# Reading a nanobody interface, one change at a time

The target was a DUF4279 domain-containing protein from *Chitinophaga caseinilytica*. Its sequence, possibly one domain of a longer protein, was: MDKVSIALKYSKFSDSIEDISNELVLVPTDSNVKGERYSLKSHDGRIEKQYQYNYWEYRFVIETDVWIQTIANSFVDEVVEPRKEQLKRIASNGQLEFFISAELYGMANPGFHFEKETIALLAYIGAEIDIDLYNFTAKG

The binder was a nanobody, a single antibody domain that makes most of its contacts through three loops, CDR1 to CDR3. Its starting sequence was: QVQLQESGGGLVQAGGSLRLSCVASGRNASKYNMVWFRQAPGKERKFVAAILGDKTRYAESVKGRFTISRDNAKNTVHLQMNSLKPEDTAVYYCHSQSPLELAGYWGKGTQVTVSS

Numbering ran sequentially along each chain, so it will not match the usual antibody schemes. Everything here, poses and outcomes alike, was computed from predicted structures and judged at the interface; nothing was measured.

The site had a greasy center with charged edges. Target Val25 and Val27 sat in a loop, Phe60 and Ile62 on a strand, and Ile71, Ser74, Phe75 and Glu78 along a helix. Glu18, Asn22 and Arg83 added polar and charged groups around them.

In the starting pose, binder Val35, Phe37, Phe47, Ala50 and Leu52 gathered around target Val27. CDR3 covered the rest: Gln97 hydrogen-bonded to the backbone of Val27, while Pro99 and Leu102 lay against Phe60. This design was our first running best.

## 1. N33L

We began in CDR1. Asn33 made only light contact with target Thr29 and Phe60, and the mutation swapped its polar side chain for a greasy one.

The predicted outcome for N33L, with the running best as the point of comparison, was a large loss. The model gave no pose we could trust, so the contacts could not tell us why. The starting design stayed in place.

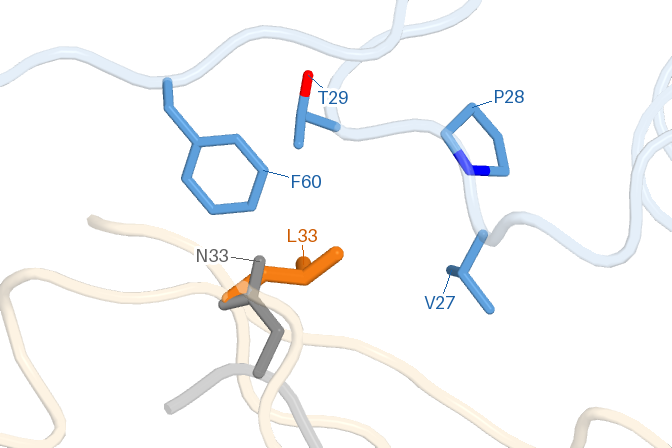
Close-up of N33L, with the old side chain in gray, the new one in orange, and target residues Val27, Pro28, Thr29 and Phe60 in blue. Throughout, dashed lines are the polar contacts of just the one model drawn; only those that persist from model to model count as bonds in the text.

## 2. A103D

Next came CDR3. The backbone of Ala103 hydrogen-bonded to target Glu78, and the mutation added a negatively charged side chain there.

Predicted binding after A103D was weaker. Again the pose was too uncertain to read. A plausible reason is repulsion, since the new aspartate and Glu78 are both negative. The variant was dropped.

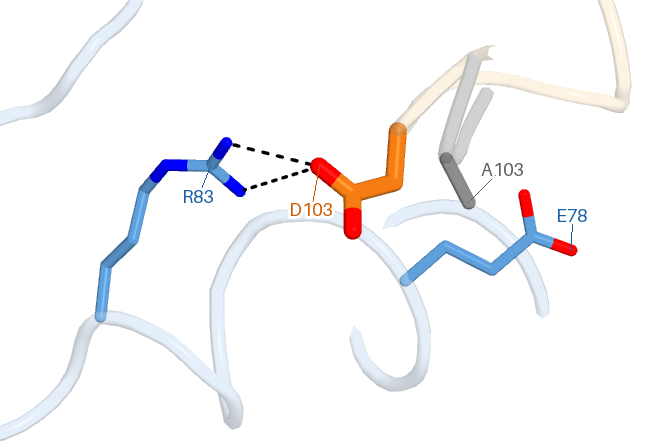
Close-up of A103D, with target residues Glu78 and Arg83.

## 3. L102Y

One position back, Leu102 sat against target Phe60, Ser74, Phe75 and Glu78, and its backbone hydrogen-bonded to Glu78. The mutation brought in a larger, aromatic side chain.

Summary line: L102Y and predicted binding to the target. Direction: upward. Tyr102 kept the old contacts and added Ile6, Ile62 and Val79, plus a backbone hydrogen bond to Tyr58. The likely reason is size: a bigger ring covered more of the greasy surface. This variant became the running best.

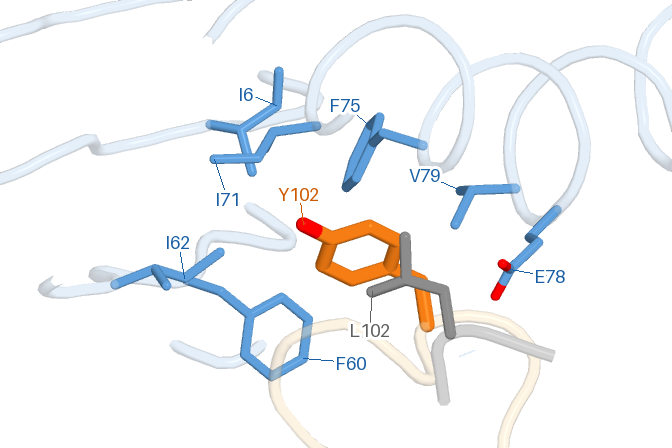
Close-up of L102Y, with target residues Ile6, Phe60, Ile62, Ile71, Phe75, Glu78 and Val79.

## 4. Y32D, Y102L and G104E

Three mutations came together. Tyr32 in CDR1 and Gly104 in CDR3 had no steady contact with the target. Tyr102 had the broad contacts just described, and Y102L returned it to the original leucine.

Annotation: Y32D, Y102L and G104E in the binder, predicted to strengthen binding to the target. Glu104 formed a salt bridge with target Arg83, a natural pairing of opposite charges and the likeliest source of the gain, though the three changes were not separated. Leu102 went back to a smaller footprint, the backbone bond from Ala103 to Glu78 disappeared, and Asp32 touched nothing steadily. All three mutations were carried forward.

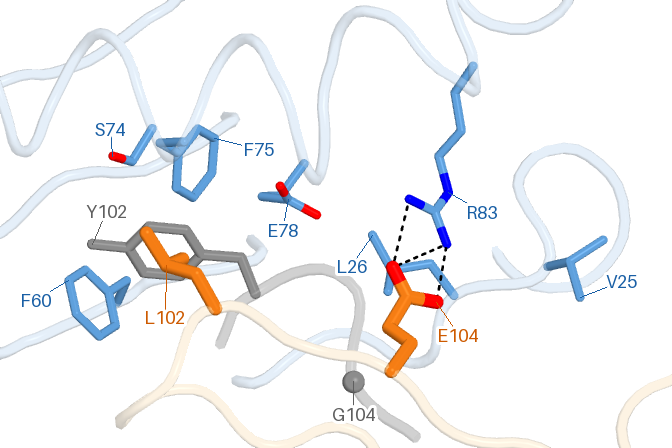
Close-up of Y102L and G104E, with target residues Val25, Leu26, Phe60, Ser74, Phe75, Glu78 and Arg83.

## 5. Q97F, P99F and L102F

This variant put three phenylalanines into CDR3. Gln97 had been hydrogen-bonding to the backbone of target Val27 and resting on Leu26 and Val27. Pro99 made slight contact around Phe60, and Leu102 covered Phe60, Ser74, Phe75 and Glu78.

Status of Q97F, P99F and L102F: predicted affinity much diminished versus the running best. The binder settled into a different pose. Phe99 took over much of the helix surface that Leu102 had held, while Phe102 moved to Thr29, Tyr58, Arg59 and Phe60. There was plenty of greasy contact, but the Gln97 hydrogen bond was gone, which may have contributed. The running best stood.

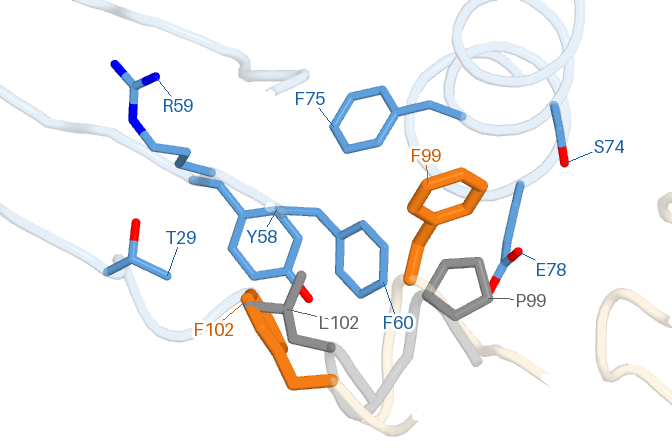
Close-up of P99F and L102F, the old binder laid onto the new pose, with target residues Thr29, Tyr58, Arg59, Phe60, Ser74, Phe75 and Glu78.

## 6. A59K and Q97F

Ala59, in CDR2, just grazed target Glu18. Gln97 still held its hydrogen bond to the Val27 backbone. The mutations made the first residue long and positive, the second aromatic.

The predicted outcome for A59K with Q97F, set against the running best, was a loss. The pose shifted again: Phe97 moved onto Phe60, Ile62, Ile71 and Ser74, and Lys59 found no steady partner, despite Glu18's opposite charge. Losing the Gln97 hydrogen bond may have mattered, but the pair was never split. Neither mutation was kept.

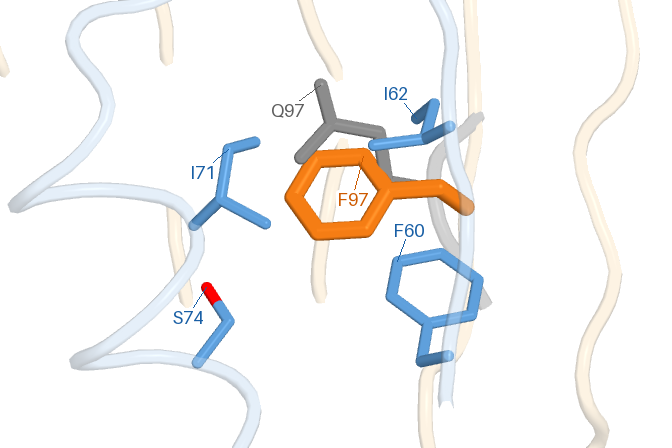
Close-up of Q97F, the old binder laid onto the new pose, with target residues Phe60, Ile62, Ile71 and Ser74.

## 7. L52W, L102A and E104W

Leu52, in CDR2, rested on target Val27. Leu102 filled its greasy patch, and Glu104 held the salt bridge to Arg83. The mutations enlarged the first, trimmed the second, and replaced the third's charge with a bulky ring.

Predicted binding after L52W, L102A and E104W was much weaker. No trustworthy pose emerged. The mutations removed a charge and most of a greasy side chain, either of which could have hurt, but we could not apportion blame. The running best was unchanged.

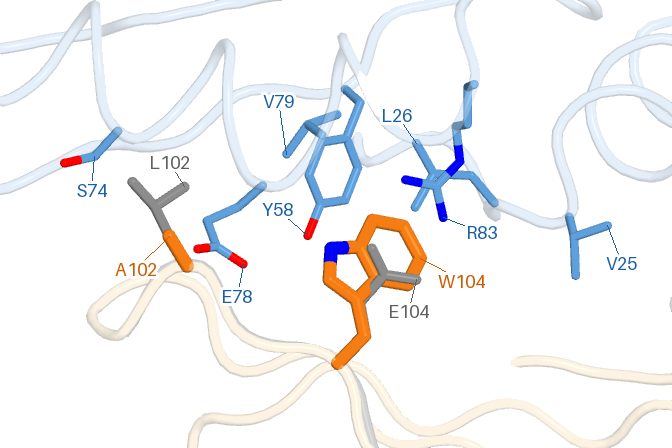
Close-up of L102A and E104W, the variant laid onto the earlier design's pose, with target residues Val25, Leu26, Tyr58, Ser74, Glu78, Val79 and Arg83.

## 8. L52G and A59V

Back in CDR2, Leu52 was still against target Val27 and Ala59 still near Glu18. One mutation removed a side chain; the other enlarged one.

Summary line: L52G with A59V and predicted binding to the target. Direction: downward, and steeply. Neither new residue made steady contact, and the neighboring backbone bond from Glu60 to Glu18 was lost. Glycine has no side chain to cover Val27, which probably contributed. The variant was set aside.

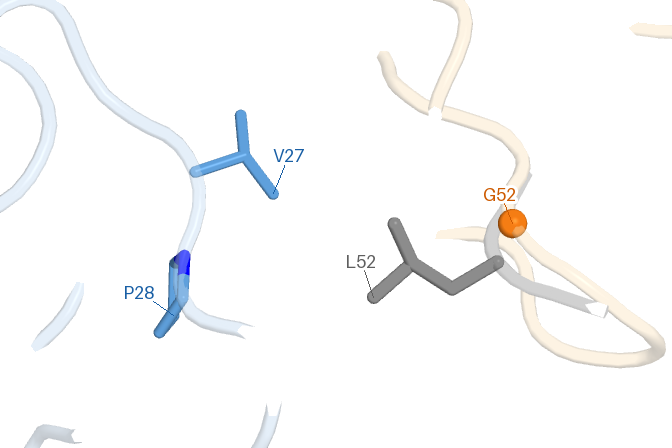
Close-up of L52G, with target residues Val27 and Pro28.

## 9. L52K, L100Y and L102Y

Leu52 touched Val27, Leu100 brushed target Phe60 and Val61, and Leu102 held its greasy patch. This variant put a lysine at the first position and tyrosines at the other two.

Annotation: L52K, L100Y and L102Y in the binder, predicted to weaken binding to the target severely. L102Y had helped on its own in an earlier background, but here it had two companions and no reliable pose. A charged lysine facing Val27 is one possible culprit. The running best remained.

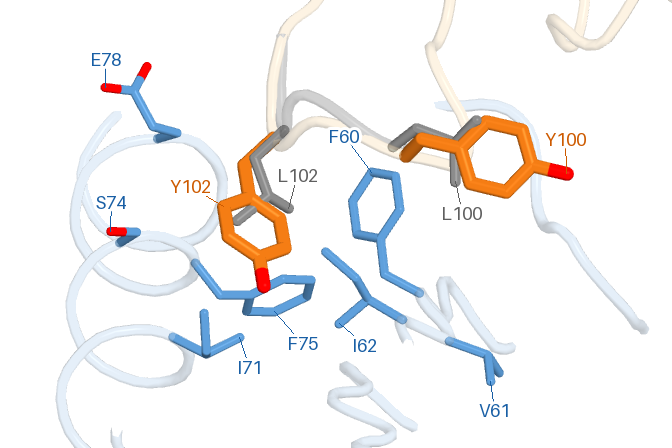
Close-up of L100Y and L102Y, with target residues Phe60, Val61, Ile62, Ile71, Ser74, Phe75 and Glu78.

## 10. Q97F, P99F and L102A

Here the two phenylalanines at 97 and 99 returned, this time with alanine at 102. The old residues had the same roles as before: Gln97 bonded to Val27, Pro99 lightly placed, Leu102 on the greasy patch.

Status of Q97F, P99F and L102A: predicted affinity much diminished versus the running best. The pose moved once more. Phe99 covered Phe60 and the helix, while Ala102 only brushed Phe60. As before, new aromatic contacts came at the cost of the Gln97 hydrogen bond. Nothing was carried forward.

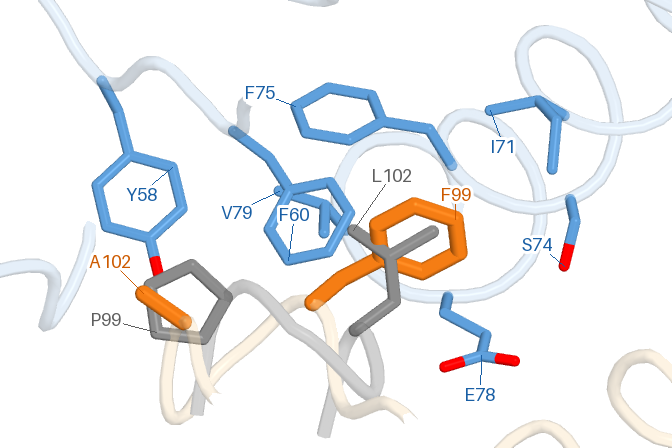
Close-up of P99F and L102A, with target residues Tyr58, Phe60, Ile71, Ser74, Phe75, Glu78 and Val79.

## 11. L100V and L102I

Two leucines changed to other greasy residues. Leu100 brushed target Phe60 and Val61; Leu102 covered Phe60, Ser74, Phe75 and Glu78.

The predicted outcome for L100V with L102I, compared with the running best, was a gain. Ile102 kept every contact and added Ile71, while Val100 still touched only lightly. A slightly better greasy fit at 102 is a reasonable guess, though the two were not tested apart. Both entered the running best.

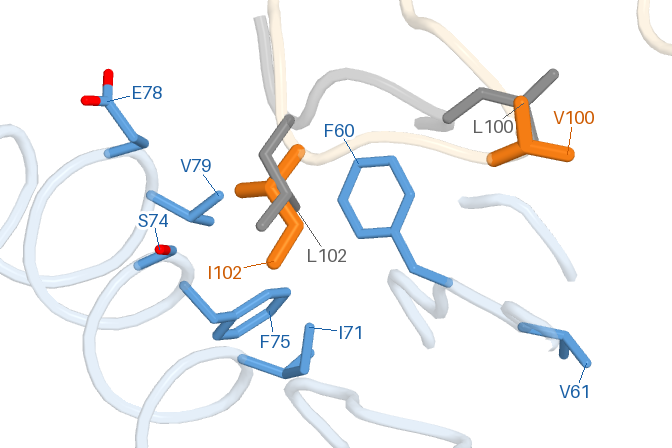
Close-up of L100V and L102I, with target residues Phe60, Val61, Ile71, Ser74, Phe75, Glu78 and Val79.

## 12. Q97E, S98T and E104L

Gln97 bonded to the Val27 backbone and lay on target Tyr58. Ser98 brushed Phe60, and Glu104 paired with Arg83. The mutations gave 97 a negative charge, enlarged 98 slightly, and took the charge from 104.

Predicted binding after Q97E, S98T and E104L was much weaker. Glu97 swapped its bond to Val27 for one to Tyr58, and Leu104 made only glancing contacts. Losing the salt bridge is a likely factor, though not an isolated one. The variant was rejected.

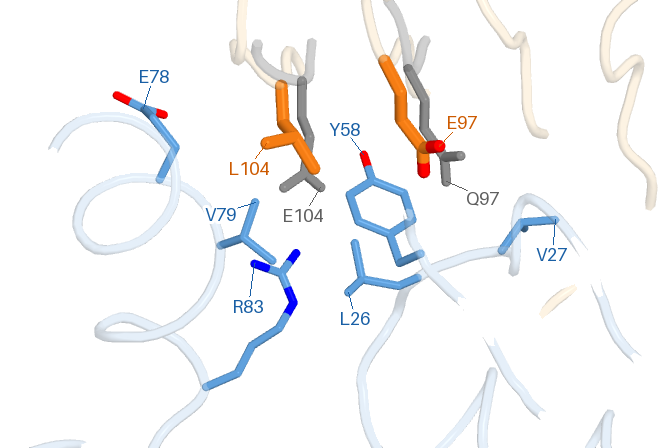
Close-up of Q97E and E104L, with target residues Leu26, Val27, Tyr58, Glu78, Val79 and Arg83.

## 13. N33D, P99N and E104N

Asn33 brushed target Thr29, Pro99 brushed Phe60 and Val61, and Glu104 held Arg83. The mutations charged the first, made the second polar, and neutralized the third.

Summary line: N33D, P99N and E104N and predicted binding to the target. Direction: sharply downward. Positions 33 and 99 kept the same light contacts, so the clearest visible difference was the missing salt bridge. Asparagine is polar but carries no charge to offer Arg83. The running best held.

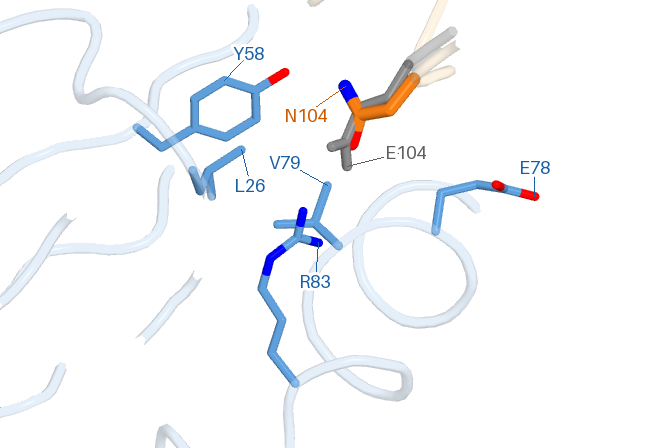
Close-up of E104N, with target residues Leu26, Tyr58, Glu78, Val79 and Arg83.

## 14. A59P

A single change followed in CDR2, where Ala59 lightly touched target Glu18.

Annotation: A59P in the binder, predicted to weaken binding to the target severely. Locally, contact increased: Pro59 lay against Glu18, and Phe47 picked up Ser21. Yet the distant Gln97 bond to the Val27 backbone vanished. That loss may be part of the answer, but the contacts do not fully explain so large a drop. Ala59 stayed.

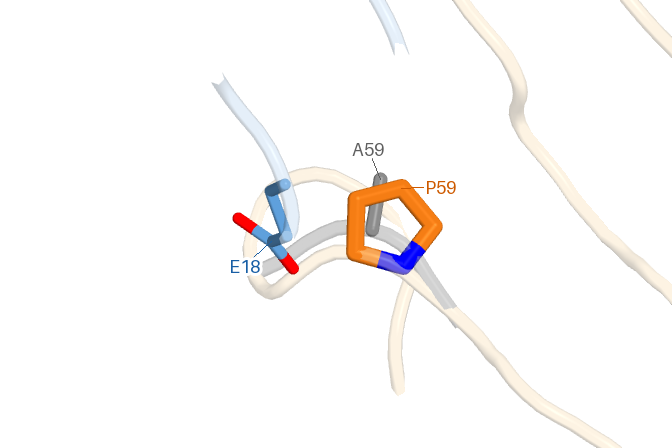
Close-up of A59P, with target residue Glu18.

## 15. A59N, Q97Y and I102S

Ala59 was near Glu18, Gln97 bonded to Val27 and touched Tyr58, and Ile102 filled the greasy patch. The replacements were a polar residue, an aromatic one and a small polar one.

Status of A59N, Q97Y and I102S: predicted affinity much diminished versus the running best. There was no dependable pose to inspect. Serine is a poor match for a greasy patch, which may be part of the story. The variant went no further.

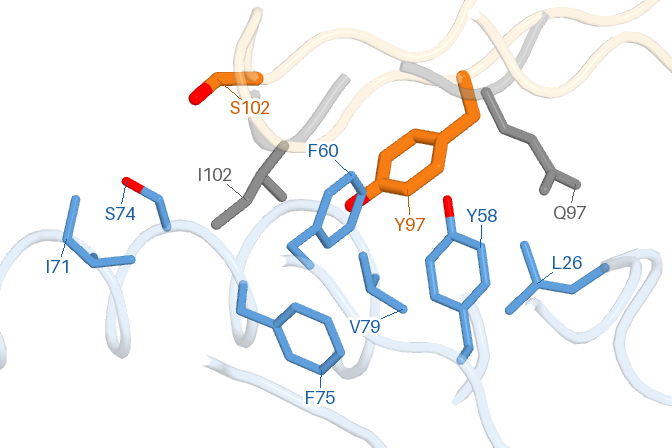
Close-up of Q97Y and I102S, the variant laid onto the earlier design's pose, with target residues Leu26, Tyr58, Phe60, Ile71, Ser74, Phe75 and Val79.

## 16. E104Y

This variant changed only Glu104, the partner of target Arg83, to an uncharged aromatic residue.

The predicted outcome for E104Y, against the running best, was a large loss. Tyr104 did form hydrogen bonds, to Arg83 and to the backbone of Glu78. The probable reason is charge: tyrosine could touch Arg83 but not balance it. Glu104 was retained.

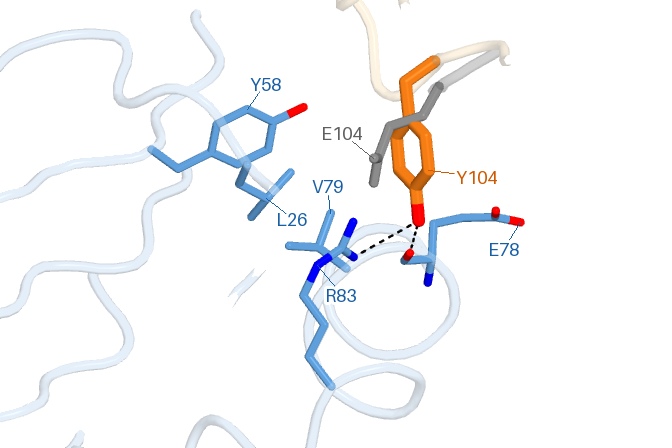
Close-up of E104Y, with target residues Leu26, Tyr58, Glu78, Val79 and Arg83.

## 17. I102Q

Another single change: Ile102, lying on target Phe60, Ile71, Ser74, Phe75 and Glu78, became a polar glutamine.

Predicted binding after I102Q was weaker. Gln102 gained hydrogen bonds to Ser74 and to the backbones of Ile71 and Phe75, and still lay on Phe60, Ser74 and Phe75. Burying a polar side chain among greasy neighbors probably cost more than those bonds returned. Ile102 stayed.

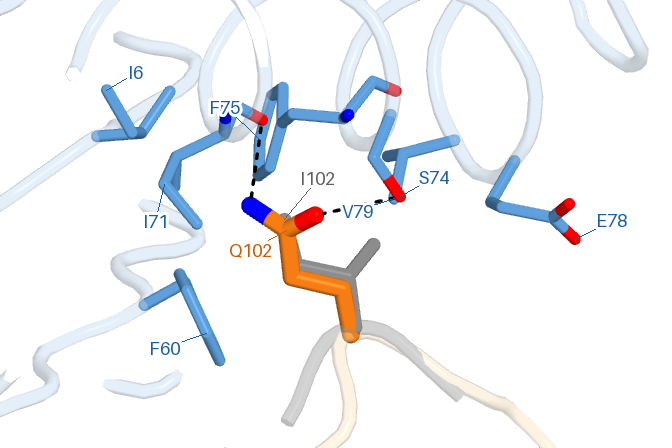
Close-up of I102Q, with target residues Ile6, Phe60, Ile71, Ser74, Phe75, Glu78 and Val79.

## The design we ended with

The overall best was therefore the variant from section 11, carrying Y32D, L100V, L102I and G104E relative to the start. It was predicted to bind far better than the starting design, with a confident interface. Its sequence was: QVQLQESGGGLVQAGGSLRLSCVASGRNASKDNMVWFRQAPGKERKFVAAILGDKTRYAESVKGRFTISRDNAKNTVHLQMNSLKPEDTAVYYCHSQSPVEIAEYWGKGTQVTVSS

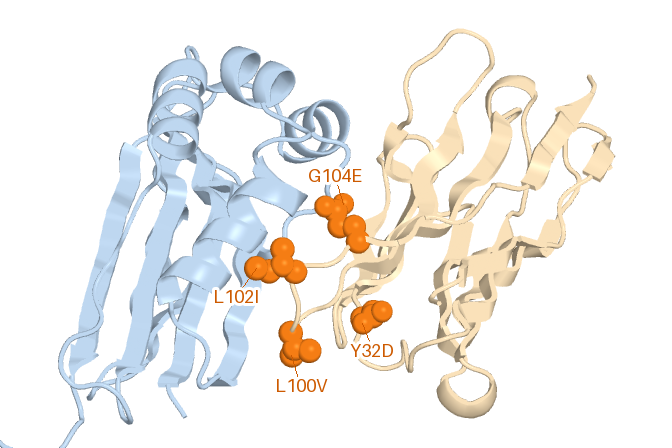
The whole final complex, with the target in pale blue, the binder in pale orange, and the side chains that differ from the start as orange spheres.

## What this target wants from a binder

The predictions favored a greasy side chain at binder position 102, against target Phe60, Ile71 and Phe75. Leucine, tyrosine and isoleucine all appeared in improving designs, while glutamine alone lost ground. Phenylalanine, alanine and serine appeared only in losing combinations, so their own effects remain unclear.

At 104, they favored a negative charge facing Arg83. Tyrosine lost badly by itself, and every combination that removed Glu104 fell too.

At 97, glutamine looked worth keeping for its bond to the Val27 backbone. Phenylalanine, glutamate and tyrosine all appeared in losing variants, but always with company. The same caution applies to Leu52, which covered Val27: tryptophan, glycine and lysine were never tried there alone.

Some quiet positions were sensitive too. N33L and A59P each lost heavily alone, and A103D lost plainly, so light contact did not mean freedom to change. Position 100 accepted valine alongside I102.

The predictions therefore favor keeping the greasy center greasy, matching Arg83 with a negative charge, and avoiding extra aromatic bulk in CDR3 when it displaces the Gln97 bond. More contacts did not reliably mean stronger predicted binding.